A binder for this site on L-ornithine N(alpha)-acyltransferase from Alphaproteobacteria faces a mixed surface, where aliphatic side chains and glycine backbone lie among arginines and aspartates. Covering nonpolar groups is generally favorable, whereas taking water away from charged ones carries a cost.

Target sequence: MSAVADTVRSTSRTRSDGNALSQDTGSRFLSRGVPAKIAHFAKRFDPNAPVLGRIGSLEVRLARSPLEVKAAQQLRYHVFYEEMSAQPSRVQQLTRRDKDGFDRYCDHLLVIDQARGGSISERIVGTYRLMRDTGARLAGGFYTAHEFDIGPMLARHVGRRFLELGRSCVLEDYRGKRTVELLWQGIWAYVIRHDIDVLFGCASIEGTEPGKIADSLAFLRDVASAPSEWRVRAHVDRGTFADETMQPTDPKRALAGLPPLLKGYLRLGGCIGEGAVVDKQFGTTDVLVVLPRERINPRYVNHYGTDAGRFAA

Starting minibinder, 67 residues: SREELVREIEEILAEVGDEKLRRAFERYKAELEALRGEPEALEVKMRYLRPRVEELKRELERRRARA

Predicted starting complex, target first:
């Protein structure tokens, strides 16, 4: 099972946080002498970040240090570029890290196998990248804004707390039901801790060919289209849009062919934005998933809510 | 400002020939107008729209240079 994650095309040598103080975010307590970005980095890691879930020898928690973020980036490189044959830039090949400018504004959820030997970096077997509104504001926006026109959705829901999820990956030997359940336990603990109202992010479907994309999009349109209040569209110059009259050739095959992560979102009550964006580097097609907390199937709230509440408190 | 961004969108509309892009930019104008009187929502909309407008302006300039 492939842990196909949201893709960021940025291997760019974006200007680091060495910029002048012109990037002030308006923090009252940081307005004198310390730019908001510097204050953000100074408080970014809790070296005692709590465990957010356990299943067997596996634990899930946030990264506690920059070294653990580096380990997550190396894991992403291994999975995306070595296992899945995505095309790395020359800088990525030399550093062996899947790194972009959003990483510094995110929390990084880690799955750690305590039964593995070696350093903590060698025991990290899965990761998920989490960005809240506050991080997005410092980063210049959410990552998905590159592919999807999310501004109208965000404006329609001013005051709600959004969480962008992306860059999920899991080592091949760990791709199973336990790891998926553990990641969701960690995500739910995080959601409760930060009072998140809406989860969203890109999900990747394998393939770039027009016929397959159109069939998959038609199926998703029929079963999971976002209602008008949650509508989001792929940017018109980047997106591929299903013909409104097209019917999926075989709905059962279309459902079976969806990646497990996307099926999981749909099962929880997630809905799909309009259109998709082809990612030629990864050989995938991205759709946007939106999961408002109030749409979550109560069946799953009871399953995760009890455990997540214990860890979040 | 909203007025400034509307003017930039109108400049793009004067040059764009692609009907899909034209409809998208007309929608952007309508969305900005619909948010008059809602300053918090307008600020969010503009935060995401302004970089997009700048990106598309650069892309149109590149296409002109190649033609």
């Amino acid at each position: 099972m492939s842990a196909v994650a949201d893709t960021v095309r940025s291997t760019s040598r974006t200007r680091s946080d060495g910029n002048a103080l012109s990037q002030d975010t308006g923090s009252r307590f940081l307005s004198r002498g310390v730019p908001a970005k510097i204050a953000h980095f100074a408080k970014r890691f809790d070296p005692n970040a709590p465990v957010l879930g356990r299943i067997g020898s596996l634990e899930v928690r946030l990264a506690r240090s920059p070294l653990e973020v580096k380990a997550a980036q190396q894991l992403r490189y291994h999975v995306f570029y070595e296992e899945m044959s995505a095309q790395p830039s020359r800088v990525q090949q030399l550093t062996r890290r899947d790194k972009d400018g959003f990483d510094r504004y995110c929390d990084h959820l880690l799955v750690i196998d305590q039964a593995r030997g070696g350093s903590i970096s060698e025991r990290i077997v899965g990761t998920y990248r989490l960005m809240r509104d506050t991080g997005a504001r410092l980063a210049g926006g959410f990552y998905t804004a590159h592919e999807f026109d999310i501004g109208p959705m965000l404006a329609r829901h001013v005051g709600r707390r959004f969480l962008e999820l992306g860059r999920s990956c899991v080592l091949e030997d760990y791709r199973g039901k336990r790891t998926v359940e553990l990641l969701w336990q960690g995500i739910w603990a995080y959601v409760i801790r930060h009072d998140i109202d809406v989860l969203f992010g890109c999900a990747s479907i394998e393939g770039t060919e027009p016929g397959k994309i159109a069939d998959s999009l038609a199926f998703l349109r029929d079963v999971a289209s976002a209602p008008s209040e949650w509508r989001v569209r792929a940017h018109v110059d980047r997106g591929t849009f299903a013909d409104e009259t097209m019917q999926p050739t075989d709905p059962k095959r279309a459902l079976a062919g969806l990646p497990p992560l996307l099926k999981g979102y749909l099962r929880l009550g997630g809905c799909i934005g309009e259109g998709a964006v082809v990612d030629k580097q990864f050989g995938t097609t991205d759709v946007l998933v939106v999961l408002p907390r109030e749409r979550i199937n109560p069946r799953y709230v009871n399953h995760y809510g009890t455990d997540a509440g214990r860890f979040a408190a | 400002s909203r007025e400034e961004l509307v003017r930039e969108i109108e400049e793009i509309l004067a040059e764009v020939g692609d009907e899909k892009l034209r409809r998208a930019f007309e929608r952007y104008k309508a969305e900005l107008e619909a948010l008059r009187g809602e300053p918090e929502a307008l600020e969010v909309k503009m935060r995401y729209l302004r970089p997009r407008v700048e990106e598309l302006k650069r892309e149109l300039e590149r296409r002109r240079a190649r033609a």

Nothing here was measured; all structures and effects were predicted. Each round modified the template, the best design so far.

## Round 1: V44L

V44L enlarged Val44 on binder helix 3, which rested against target Leu154 and Ala155. For predicted binding, the change was strongly detrimental. No reliable pose emerged, suggesting that this spot could not accommodate the longer, differently branched leucine.

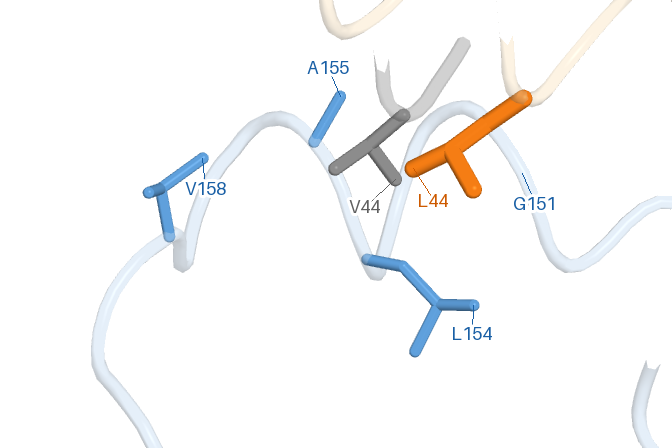
V44L, with the old side chain gray, the new one orange, and target Gly151, Leu154, Ala155 and Val158 blue. Throughout, dashed lines are the polar contacts of just the one model drawn; a bond that most other predictions lack is treated as absent in the text.

## Round 2: V44A and L56K

V44A shortened the same valine, while L56K replaced a helix 3 leucine with no persistent target contact. Bearing both substitutions, the binder was predicted to bind far less strongly and could not be placed with confidence. Alanine may have left the nonpolar contact underfilled, although neither change was tested alone.

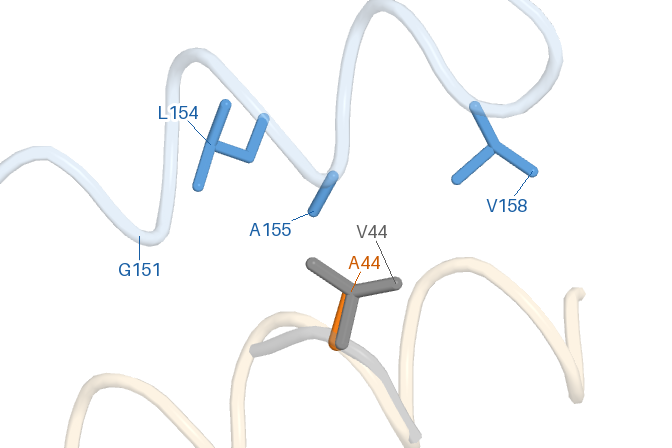
V44A, overlaid on the template pose, near target Leu154 and Ala155.

## Round 3: R47W and L56K

R47W replaced a helix 3 arginine near the like-charged target Arg137, and L56K again altered the noncontacting leucine. The pair produced much weaker computed binding. The binder adopted a different pose, with Trp47 against target Phe219, Val223, Leu255, Lys263, Leu266 and Arg267. The large indole may have favored that other patch, but Lys56 could also have contributed.

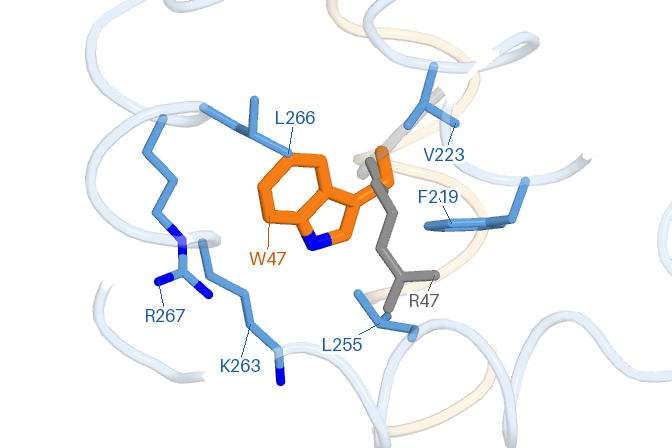
R47W, with the old binder overlaid on the new pose, near target Phe219, Val223, Leu255 and Leu266.

## Round 4: E59R

E59R reversed the charge of Glu59, a helix 3 residue without a stable target contact. When it was introduced into the template, predicted binding improved. Arg59 formed a salt bridge with target Asp237, which probably explained the gain, and binder Arg52 no longer lay close to target Arg238. This design became the template.

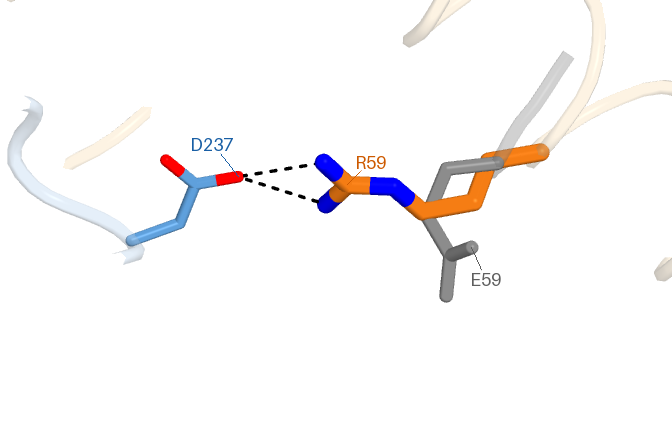
E59R and target Asp237.

## Round 5: R52Y

R52Y replaced a helix 3 arginine that lay against target His235 and paired with Asp237. In silico, this looked like a major downgrade, with no dependable pose. Neutral tyrosine cannot form the salt bridge, a plausible cause of the loss.

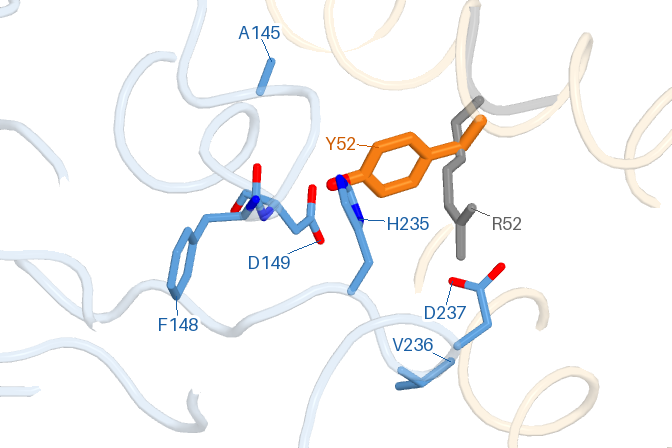
R52Y, overlaid on the template pose, near target His235 and Asp237.

## Round 6: V44E and R47D

V44E and R47D put acids in place of the valine touching target Leu154 and Ala155 and the arginine now resting against target Arg137. The changes seemed to hurt predicted binding badly, leaving the pose unresolved. The cost of burying Glu44 may have outweighed any attraction between Asp47 and target Arg137, though the effects were not separated.

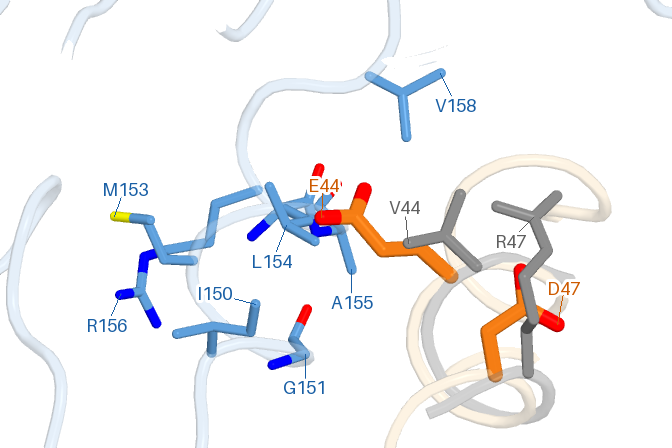
V44E and R47D, overlaid on the template pose, with target Gly151, Leu154 and Ala155.

## Round 7: K20L and R27Y

On binder helix 2, K20L replaced a lysine that grazed target Val236, and R27Y an arginine near target Arg233. For modelled binding, the combination was highly detrimental. No trustworthy pose was found, and the old contacts did not explain the loss.

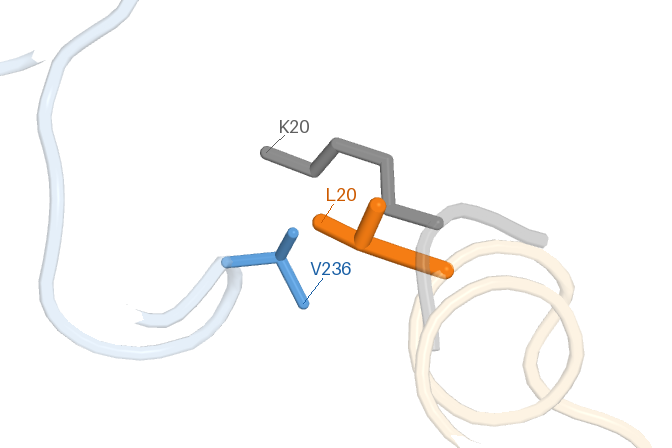
K20L, overlaid on the template pose, beside target Val236.

## Round 8: E31V and V44E

E31V replaced a helix 2 glutamate in marginal contact with target Pro152, while V44E again placed a charge at the position facing Leu154 and Ala155. With these substitutions, the binder was expected to bind much more weakly, and its placement was uncertain. Glu44, shared with round 6, was the likelier cause, but it was never isolated.

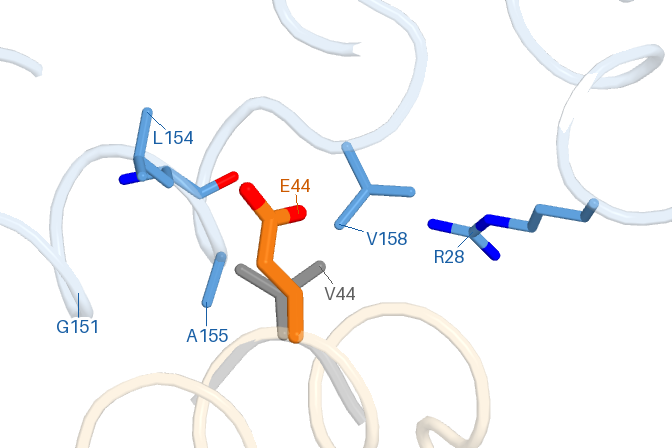
V44E, overlaid on the template pose, near target Leu154, Ala155 and Val158.

## Round 9: R47Q

R47Q neutralized the binder arginine lying against target Arg137. The result was far weaker predicted binding. Gln47 only brushed target Gly141, binder Leu21 lost its contact with target Val236, and binder Arg52 and Arg59 came near the like-charged target Arg238. Lost packing apparently mattered more than relief of the repulsion at position 47.

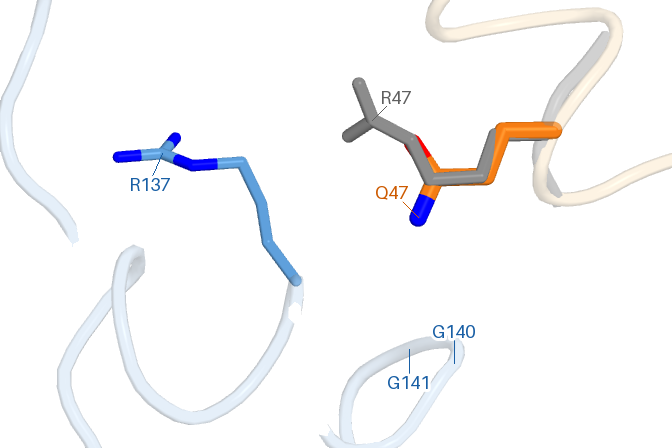
R47Q with target Arg137, Gly140 and Gly141.

## Round 10: V44W

V44W substituted the largest side chain for the valine on target Leu154 and Ala155. When it entered the template, computed binding was greatly weakened and no convincing pose remained. As with leucine, the added bulk probably did not fit.

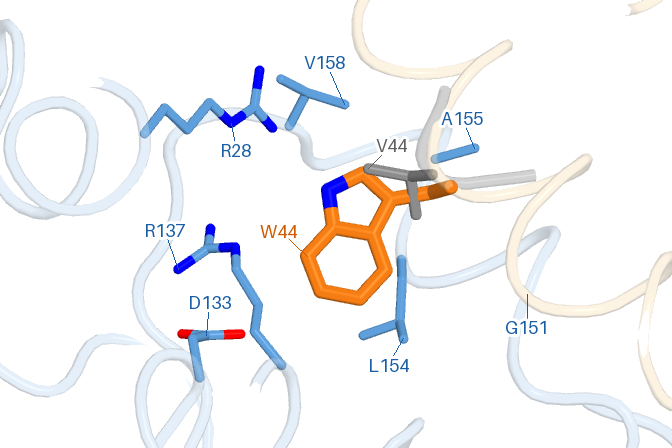
V44W, overlaid on the template pose, near target Gly151, Leu154 and Ala155.

## Round 11: K45F and R47F

On helix 3, K45F replaced a lysine that skimmed target Asp149, Gly151, Pro152 and Ala155, and R47F replaced the arginine against target Arg137. The changes seemed to help predicted binding greatly.

Phe45 settled on target Pro152, Phe47 lay across Arg137, Gly140 and Gly141, and binder Ala41 gained contact with target Val158. Flat rings suit proline and exposed glycine backbone, and Phe47 plausibly supplied packing without arginine's charge or tryptophan's bulk. Neither change could be credited alone, and both joined E59R in the template.

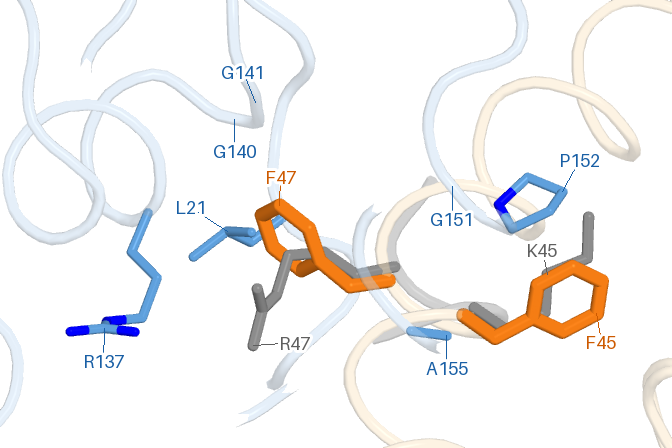
K45F and R47F with target Arg137, Gly140, Gly141 and Pro152.

## Round 12: K20E

K20E reversed the charge of binder Lys20, which in this template leaned on target Val236. Computationally, it looked like a wash and was not kept. Glu20 made the same contact, suggesting that it relied on the carbon stem that both side chains share.

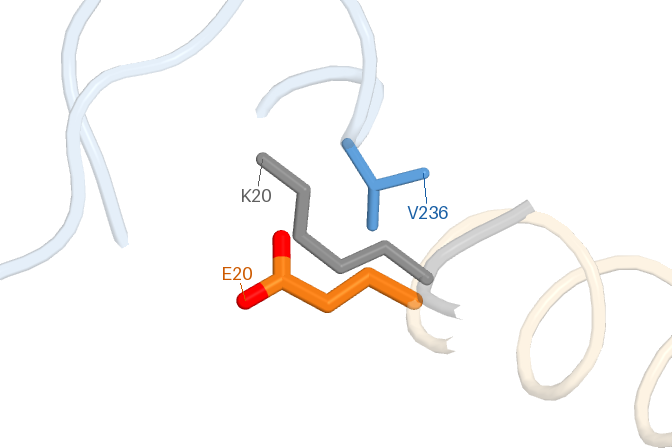
K20E beside target Val236.

## Round 13: P51R

P51R replaced a helix 3 proline with no lasting target contact. As far as predicted binding went, the change was detrimental. Arg51 touched target Gly140 and hydrogen-bonded to its backbone, so the contacts did not account for the decline. Proline may have shaped the helix in a way that suited neighboring interface residues.

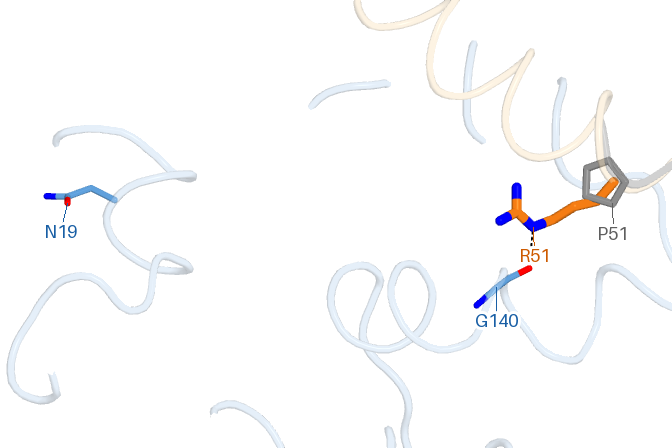
P51R with target Asn19 and Gly140.

## Round 14: R23E

R23E reversed a charge on helix 2, where Arg23 made no consistent target contact. Bearing this substitution, the binder had about the same predicted strength, and the template was retained. Glu23 likewise did not engage the target, which probably explained the indifference.

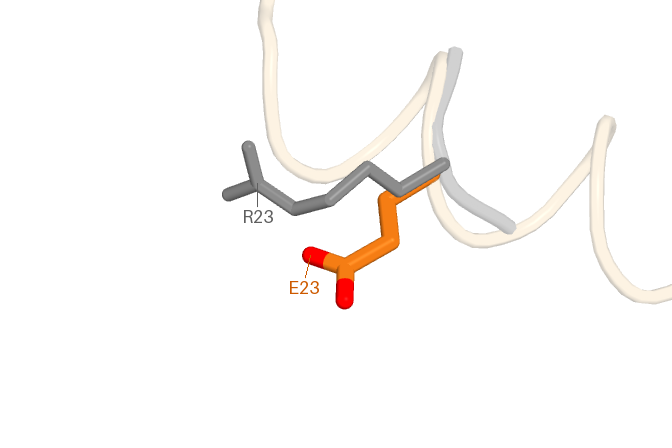
R23E, with no target residue near enough to draw.

## Round 15: G17E

G17E added an acidic side chain at a binder loop glycine that lacked any regular target contact. It produced essentially unaltered modelled binding and was not adopted. Glu17 found no partner either, so the position appeared to lie outside the interface.

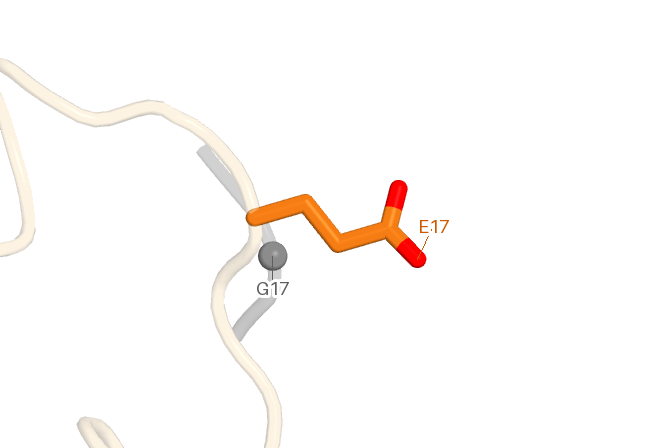
G17E, with no target residue within drawing range.

## Final design

The best design came from round 11. It carried K45F, R47F and E59R and was predicted to bind far better than the start, with a confidently modelled interface.

Final sequence: SREELVREIEEILAEVGDEKLRRAFERYKAELEALRGEPEALEVFMFYLRPRVEELKRRLERRRARA

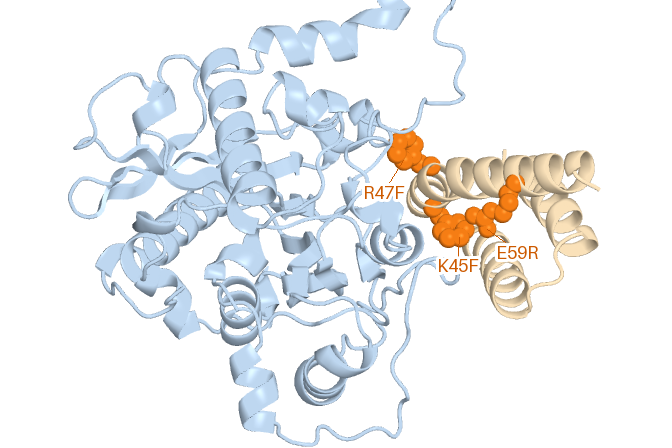
The final complex, with the target pale blue, the binder pale orange, and the side chains changed by K45F, R47F and E59R as orange spheres.

## What the target favored

The predictions favored close nonpolar packing along binder helix 3. They pointed to valine at 44 against target Leu154 and Ala155, and to phenylalanines at 45 and 47, tested together, over Pro152 and the Arg137 to Gly141 stretch. Binder Tyr48, never varied, contacted target Gly141, Ala145, Ile150, Gly151 and Leu154 and hydrogen-bonded to the Phe142 backbone. Arginines were favored at binder positions 52 and 59, both pairing with target Asp237. On helix 2, Lys20, Leu21 and Ala24 covered target Val236, while Tyr28 hydrogen-bonded to target Asp149.

Glutamate was tolerated at binder position 17, 20 or 23. The predictions disfavored larger residues at 44, glutamine at 47, arginine at 51 and tyrosine at 52. Designs with alanine or glutamate at 44, tryptophan or aspartate at 47, or K20L with R27Y also fared poorly, although those changes were examined only in combinations.